Researcher: The site on this target, a secreted protein, mixes acidic side chains with exposed hydrophobic ones, so a nanobody has to satisfy charges while covering greasy surface. How does the starting design go about it?

The target sequence is: MSRTSRALTVTALAACALAGVGAGPAAAADGPLLPHPGPDGLVWVEERTGDGGVASGGAWDGLPTVLTVACEGDGSVRVTMQSQEAEVADFSVDCPAGSTGVGSATMPAGVVRPGSFTIAVDASSESVRWALTVTQPE

The starting nanobody is: EVQLVESGGGLVQPGRSLTLSCAASGFTFDGYAMGWYRQAPGKQRELVAAIRRSRAKIADSVKGRFTISRDNAKNSIYLQMNSLRPEDTALYYCARMVLRGDRIDLVWGQGTQVTVSS

Here is the predicted structure of the unmutated complex.
Amino acid sequence: MSRTSRALTVTALAACALAGVGAGPAAAADGPLLPHPGPDGLVWVEERTGDGGVASGGAWDGLPTVLTVACEGDGSVRVTMQSQEAEVADFSVDCPAGSTGVGSATMPAGVVRPGSFTIAVDASSESVRWALTVTQPE
Amino acid sequence: EVQLVESGGGLVQPGRSLTLSCAASGFTFDGYAMGWYRQAPGKQRELVAAIRRSRAKIADSVKGRFTISRDNAKNSIYLQMNSLRPEDTALYYCARMVLRGDRIDLVWGQGTQVTVSS
């Protein structure tokens, strides 16, 4: 009696379905969205969510000013900066769900007056997380 | 270990000059803003001068009399104090200044006493 052998075809499925899910929940807050700005730094907001802002009295005379914002969380932020009651920056940053959006404004020397300034961040939702730095490079 | 060692304090007459020095070790010196603070008896410690790479800020109470400088090759900052007054009498501290959020974290030296009296 001849044996009837049936070959079993084993289909190897590539297990890649979890890559997108595994990146989202645990990794979103592992490190700062922006690095410490170093000795040129005036402000470092490491992480906030939703609407927010910061005020500082630390601007130096005669230097350019760089405002940088990073964000995540499937939305956007609008960033405004006031120096001595004048608006000196107004820009938006797209905030991807799975990566970091970054935007900046560079203001030439003389635009940001010495002393105090304020920055407002208007987020598209409470789930948008963002960081900002202000630097005055020499 | 971060170390900041102040020197150059002493007793001086009003109107005279004094130079304070601060030698730093245990960190990458030219990556940090540095400052001089002082504390008079019964008062809070206050900023006297701060310096970044080359830009400096001087407190209003000593502006025009005091100057701060740094020498990255010697890992040192200096405070030149001219036209000293009795109200400048204080313990003077060198500090390393690190921005953290909207605050400045400080690492202090032990201080050097300046006494201005007749």
């Amino acid at each position: 009696m001849s044996r009837t052998s049936r070959a079993l075809t084993v289909t190897a499925l590539a297990a890649c379905a979890l890559a997108g899910v595994g990146a989202g929940p645990a990794a979103a807050a592992d490190g700062p969205l922006l690095p410490h700005p170093g000795p040129d730094g005036l402000v470092w907001v490491e992480e906030r969510t939703g609407d927010g802002g910061v005020a500082s009295g630390g601007a130096w005379d005669g230097l350019p000013t760089v405002l940088t914002v990073a964000c995540e969380g499937d939305g956007s932020v609008r960033v405004t900066m006031q120096s001595q009651e004048a608006e000196v920056a107004d820009f938006s940053v797209d905030c991807p769900a799975g990566s970091t959006g970054v935007g900046s404004a560079t203001m030439p020397a003389g635009v940001v007056r010495p002393g105090s300034f304020t920055i407002a961040v208007d987020a598209s939702s409470e789930s948008v997380r963002w960081a900002l730095t202000v630097t005055q490079p020499e | 270990e971060v170390q900041l060692v102040e020197s150059g304090g002493g007793l001086v007459q009003p109107g005279r000059s004094l130079t304070l020095s601060c030698a730093a070790s245990g960190f990458t010196f030219d990556g940090y803003a540095m400052g001089w603070y002082r504390q008079a008896p019964g008062k809070q410690r206050e900023l006297v001068a701060a310096i970044r790479r080359s830009r400096a800020k001087i407190a209003d109470s000593v502006k025009g009399r005091f100057t701060i400088s740094r020498d990255n090759a010697k890992n040192s900052i200096y405070l030149q104090m001219n036209s000293l007054r009795p109200e400048d009498t204080a313990l003077y501290y060198c500090a390393r200044m690190v921005l953290r959020g909207d605050r400045i974290d400080l690492v202090w030296g032990q201080g050097t006493q300046v006494t201005v009296s007749s």

Modeller: Every structure and outcome here comes from computation, and none reflects a measured affinity. Numbering runs sequentially along each chain, with no antibody scheme.

In the binder's CDR2, R52 forms salt bridges with target D40 and E138, R53 pairs with D40, and S54 hydrogen-bonds to E138. Binder R55 and K57 lie against target W60. In CDR3, L99 rests on the target stretch from G41 to W44, and G101 shares a backbone hydrogen bond with W44. This design is the first parent sequence, and each mutant is compared with the parent of the moment.

Researcher: What happens with S54→H/G101→W in the binder?

Modeller: The predicted effect is negative. In the parent, S54 hydrogen-bonds to target E138 through both backbone and side chain, while G101 meets the backbone of target W44. The mutant has no reliable pose. Larger side chains may crowd these close approaches, but neither edit can be singled out.

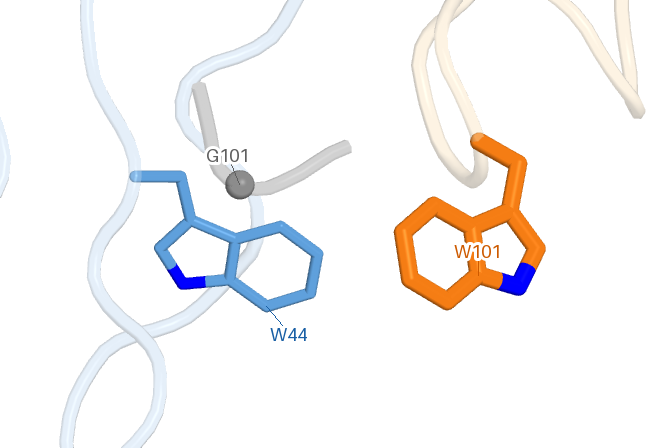
G101→W is overlaid on the parent's pose beside target W44, with the old residue in gray, the new in orange and the target in blue. In every panel, a dashed line is a polar contact in that particular model; the discussion ignores those that don't recur across predictions.

Researcher: And G31→Y/S54→G?

Modeller: This pair has a negative predicted effect. G31, in CDR1, only grazes target P39, and where the tyrosine would sit is uncertain because the mutant cannot be placed confidently. Glycine at 54 removes the hydroxyl that bonds to target E138, a plausible cost, though the tyrosine could also contribute.

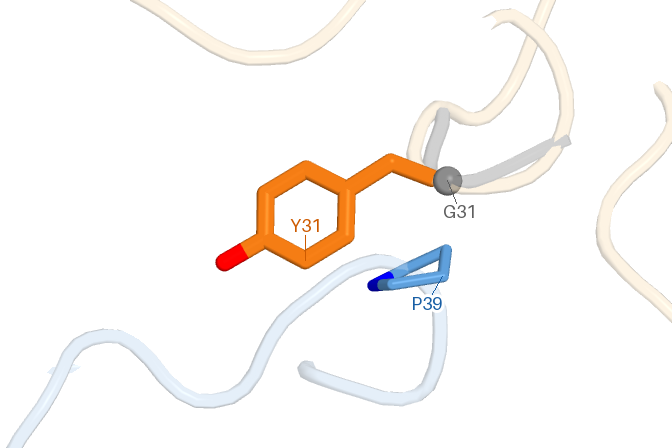
G31→Y is laid onto the parent's pose near target P39.

Researcher: What does R53→Q do alone?

Modeller: Its predicted effect is negative. The arginine makes a salt bridge with target D40, and with glutamine no dependable arrangement emerges. Glutamine is polar but neutral, which suggests that the charge matters beside this acidic loop.

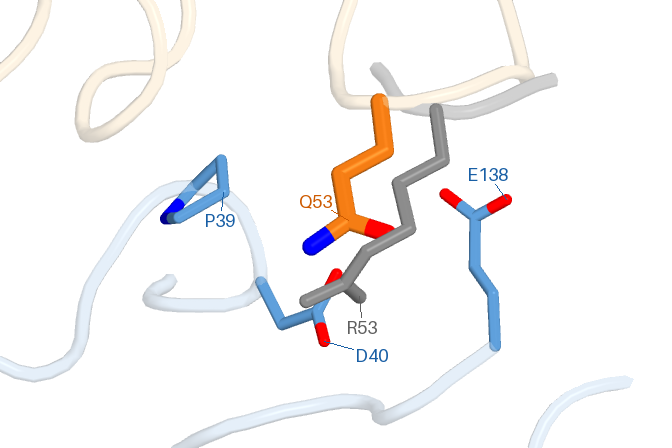
R53→Q is shown with target P39, D40 and E138.

Researcher: How about R52→W/R55→S?

Modeller: The prediction is negative. Besides its salt bridges, R52 bonds to the target backbone at P39, D40 and Q136. R55 covers target W60 and L63 and reaches the backbone of D61 and G62. The mutant's placement is unresolved. Losing both charges, adding a bulky ring and shortening position 55 could each play a part.

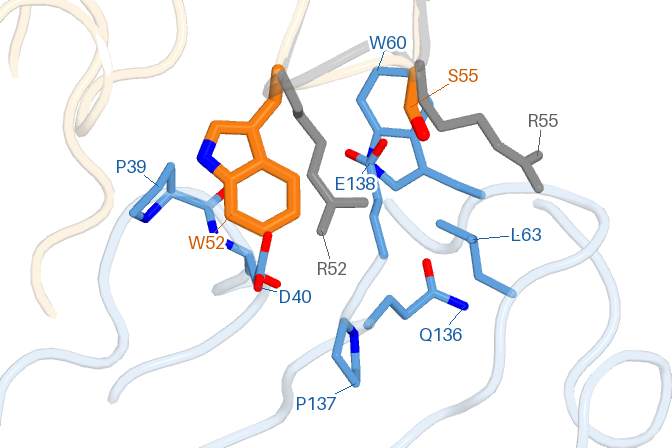
R52→W/R55→S is overlaid on the parent's pose among target D40, W60, L63, Q136 and E138.

Researcher: What about G101→Y?

Modeller: The effect is predicted to be negative. Glycine bonds backbone to backbone with target W44, whereas tyrosine yields no trustworthy pose. Such pairing brings the chains close together, so glycine's small size or flexibility probably helps.

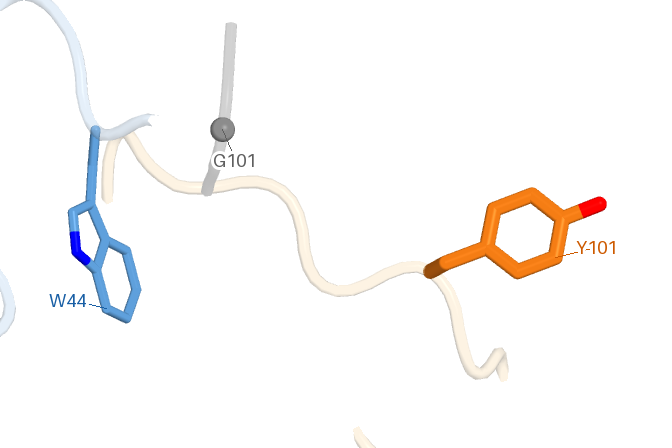
G101→Y is superimposed on the parent's pose next to target W44.

Researcher: How does R55→H fare?

Modeller: The predicted effect is positive, and this mutant becomes the parent sequence. Histidine gives up arginine's contacts with target W60, D61 and G62. It keeps the packing against L63 and E138 and the backbone bond to E138, and adds a side-chain hydrogen bond to that glutamate. Elsewhere, binder A50 settles against target W60, while R52 loses its bonds to the backbone of target P39 and D40. A compact ring that can hydrogen-bond may fit beside E138 better than a long arginine.

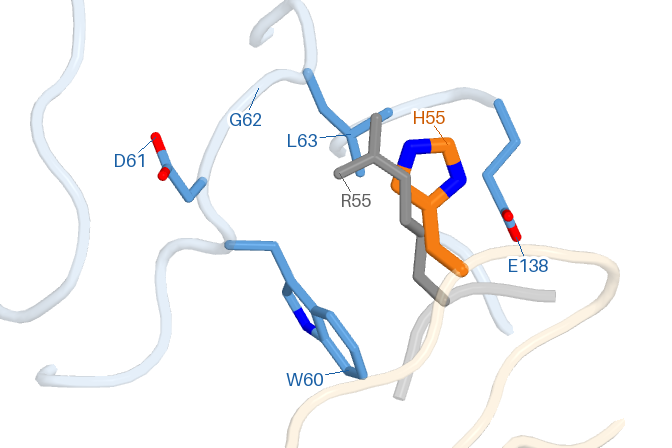
R55→H appears with target W60, D61, G62, L63 and E138.

Researcher: With H55 carried forward, what does L99→V do?

Modeller: The predicted effect is neutral. Like leucine in this parent, valine touches target P37, G41, L42 and V43 and makes a backbone bond to H36. The shorter hydrophobic side chain seems sufficient for this patch. Binder K57 gains a bond to the backbone of target G58, but the parent sequence stays.

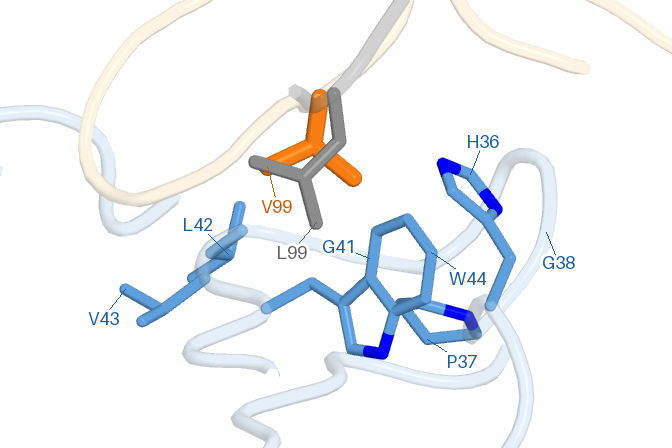
L99→V is drawn with target H36, P37, G41, L42 and V43.

Researcher: And K57→Q?

Modeller: There is essentially no predicted change, so the edit is not kept. Glutamine still leans on target W60 and adds a bond to the D61 backbone. Binder H55 gains contacts with target W60, D61 and G62 but loses its side-chain bond to E138, so gains and losses may cancel.

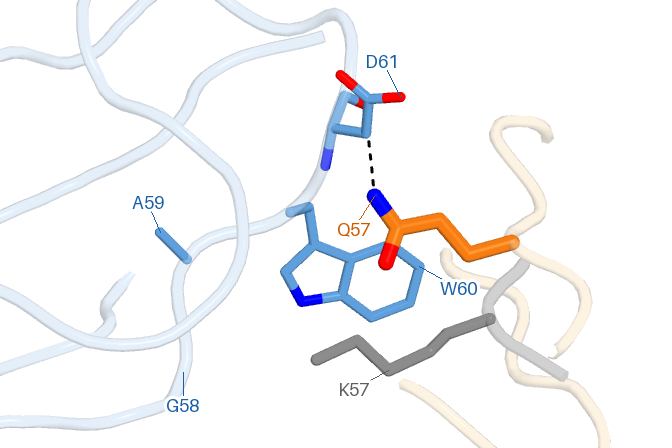
K57→Q is shown beside target G58, A59, W60 and D61.

Researcher: What comes of R53→S/G101→S?

Modeller: A strongly negative predicted effect. In this parent, R53 pairs with target D40 and also lies against E138, bonding to it through the backbone, while G101 holds its bond to target W44. The mutant finds no convincing pose. Lost charge would agree with the R53→Q result, but the serine at 101 may share the blame.

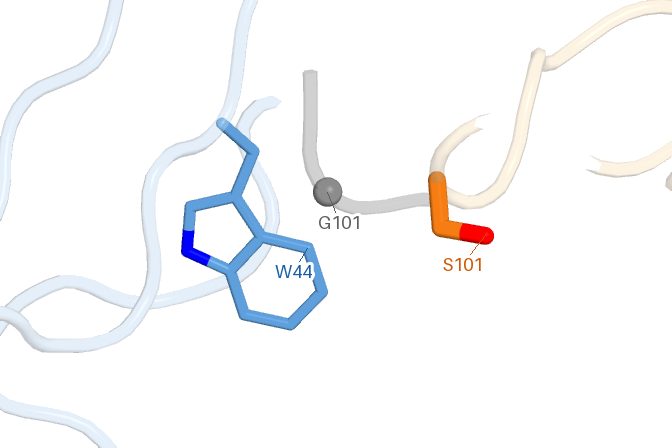
G101→S is laid onto the parent's pose by target W44.

Researcher: What about H55→K?

Modeller: That comes out negative in the prediction. Histidine packs against target L63 and hydrogen-bonds to E138, and the lysine mutant cannot be positioned reliably. Since both arginine and lysine trail histidine, shape and bonding geometry appear to count for more here than positive charge.

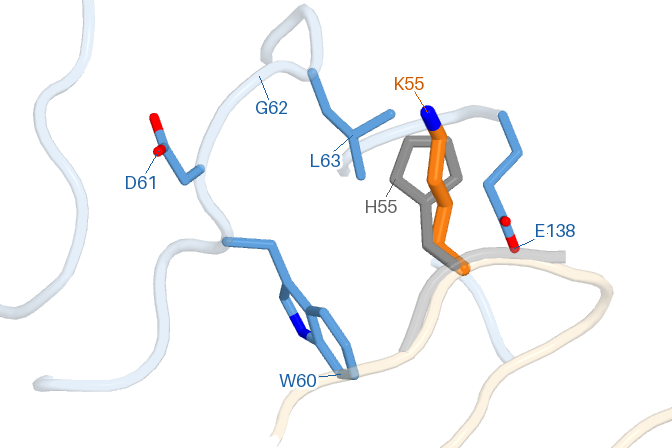
H55→K is overlaid on the parent's pose with target W60, L63 and E138.

Researcher: How does R52→Q/L99→V turn out?

Modeller: The predicted effect is sharply negative. R52 bridges target D40 and E138, touches W60 and bonds to the Q136 backbone, while L99 covers the hydrophobic patch. The mutant's contacts are too uncertain to describe. Because L99→V alone is neutral, suspicion falls on removing the charge between the target's acids.

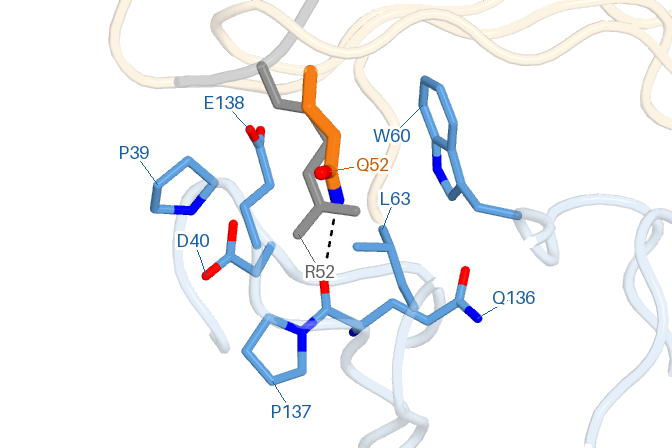
R52→Q is shown among target D40, W60, Q136 and E138.

Researcher: And R52→K/L99→V?

Modeller: This one is predicted to be neutral, leaving the parent sequence in place. Lysine retains the salt bridge to target D40 and the Q136 bond, and packs against W60, L63 and E138. The salt bridge to E138 passes to binder R53, and valine preserves leucine's contacts. This mutant differs from the previous one only at 52, which supports a need for positive charge there.

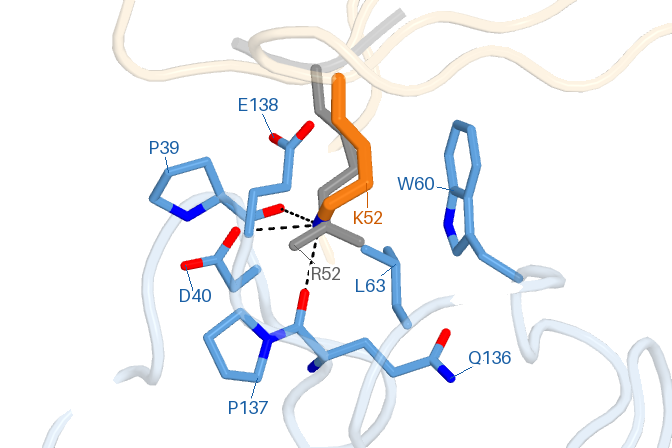
R52→K is drawn with target D40, W60, L63, Q136 and E138.

Researcher: What does R52→Q/L99→I give?

Modeller: A large negative predicted effect. Glutamine cannot form arginine's salt bridges with target D40 and E138, and no credible pose shows whether isoleucine keeps leucine's packing. Isoleucine is a conservative replacement, so the missing charge is the likelier cause, although this pair does not isolate it.

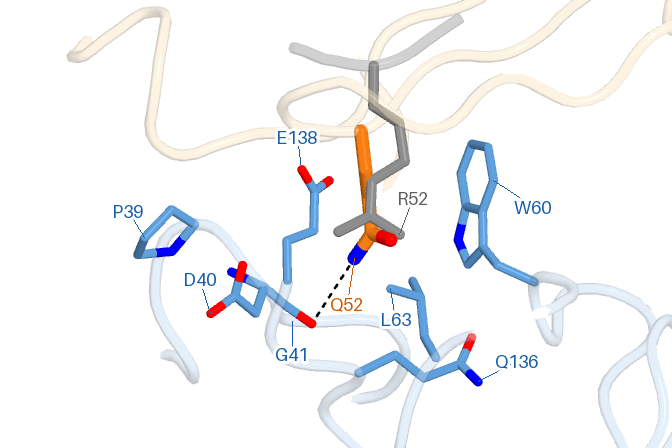
R52→Q appears beside target D40, G41, W60, Q136 and E138.

Researcher: What about A33→F in CDR1?

Modeller: Its predicted effect is negative. Alanine has no consistent target contact in the parent, and the phenylalanine mutant has no settled pose, so the contacts do not explain the result. There may simply be too little room for a ring.

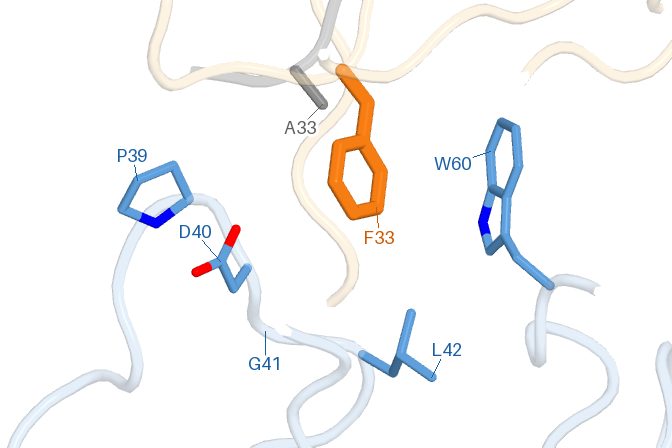
A33→F is shown with target P39, D40, G41, L42 and W60.

Researcher: How does R52→K/K57→Q fare?

Modeller: The predicted effect is strongly positive, and both edits enter the parent sequence. K52 keeps the salt bridge to target D40 and the Q136 bond and adds packing against L63, while binder R53 takes over the salt bridge to E138. Q57 stays on target W60 and, along with binder H55, bonds to the D61 backbone. Binder A33 now touches W60 too. H55 loses its side-chain bond to target E138, and L99 its backbone bond to target H36.

K57→Q is neutral alone, as is R52→K alongside L99→V, so the benefit seems to arise from the combination, perhaps through a closer fit around target W60.

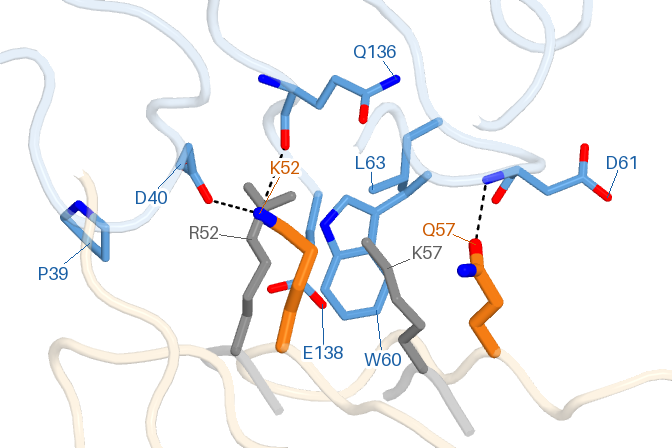
R52→K/K57→Q is drawn among target D40, W60, D61, L63, Q136 and E138.

Researcher: On that parent, what does R53→Y/L99→T do?

Modeller: The prediction is heavily negative. R53 now pairs with both target D40 and E138, and L99 covers target P37, G41, L42 and V43. The mutant lacks a dependable pose. Tyrosine removes a charge and threonine brings a hydroxyl to a hydrophobic patch, so either could be costly.

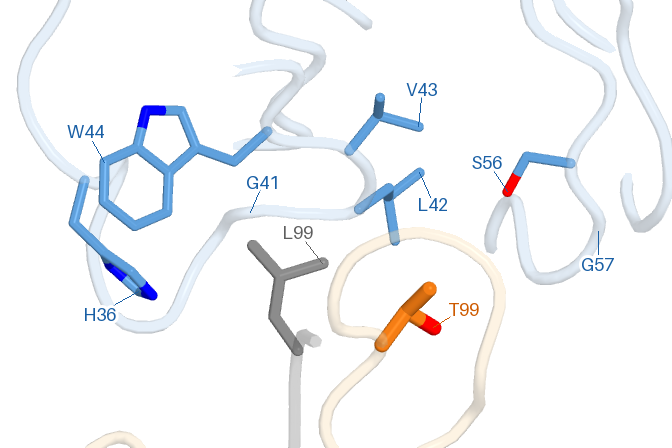
L99→T is overlaid on the parent's pose near target H36, G41, L42, V43 and W44.

Researcher: And G31→I/A56→T?

Modeller: The predicted effect is positive, and both edits are carried forward. Isoleucine rests against target P39, which glycine only brushes, and binder I104 gains contact with target L42. Binder position 56, in CDR2, makes no persistent contact as either alanine or threonine. Hydrophobic packing on the proline ring is a plausible explanation, but an indirect contribution from threonine cannot be excluded.

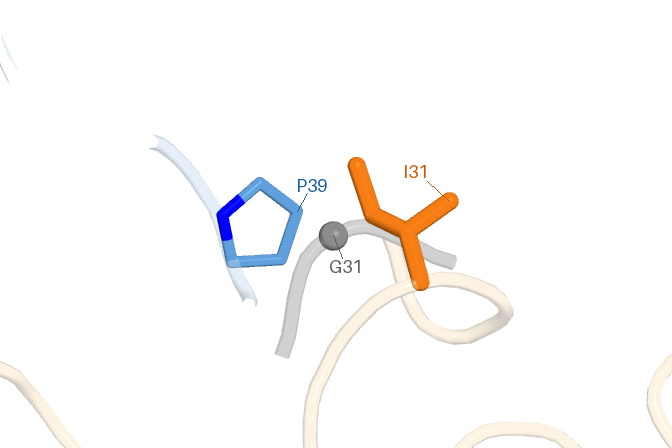
G31→I is shown next to target P39.

Researcher: Which design is best overall?

Modeller: The one carrying G31→I/R52→K/R55→H/A56→T/K57→Q. It is predicted to be far better than the start, and its interface is modelled with confidence.

Its sequence is: EVQLVESGGGLVQPGRSLTLSCAASGFTFDIYAMGWYRQAPGKQRELVAAIKRSHTQIADSVKGRFTISRDNAKNSIYLQMNSLRPEDTALYYCARMVLRGDRIDLVWGQGTQVTVSS

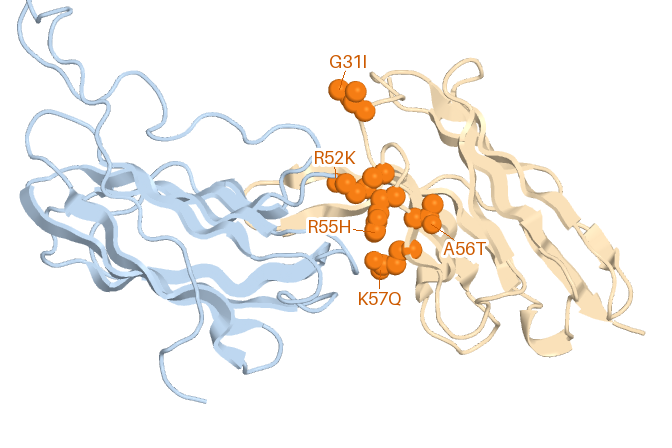
The whole final complex shows the target in pale blue and the binder in pale orange, with side chains that differ from the start as orange spheres.

Researcher: So what does this target want from a binder?

Modeller: The predictions favor positive charge at binder positions 52 and 53, facing target D40 and E138: arginine at 53, and lysine at 52 when glutamine accompanies it at 57. They favor histidine at 55, which joins Q57 in covering target W60 and bonding to the D61 backbone, with the small binder residues A33 and A50 also against W60. Serine at 54 supplies hydrogen bonds to target E138, although its replacements appear only in paired edits.

On the hydrophobic side, they favor leucine or valine at 99 against target P37 and G41 to V43, and glycine at 101 for backbone pairing with target W44. Isoleucine at 31, over target P39, is favored together with threonine at 56.

They argue against neutral residues at 52 or 53, lysine at 55, and aromatic rings at 33 or 101. A polar residue at 99 is also suspect, though the evidence for that is less direct.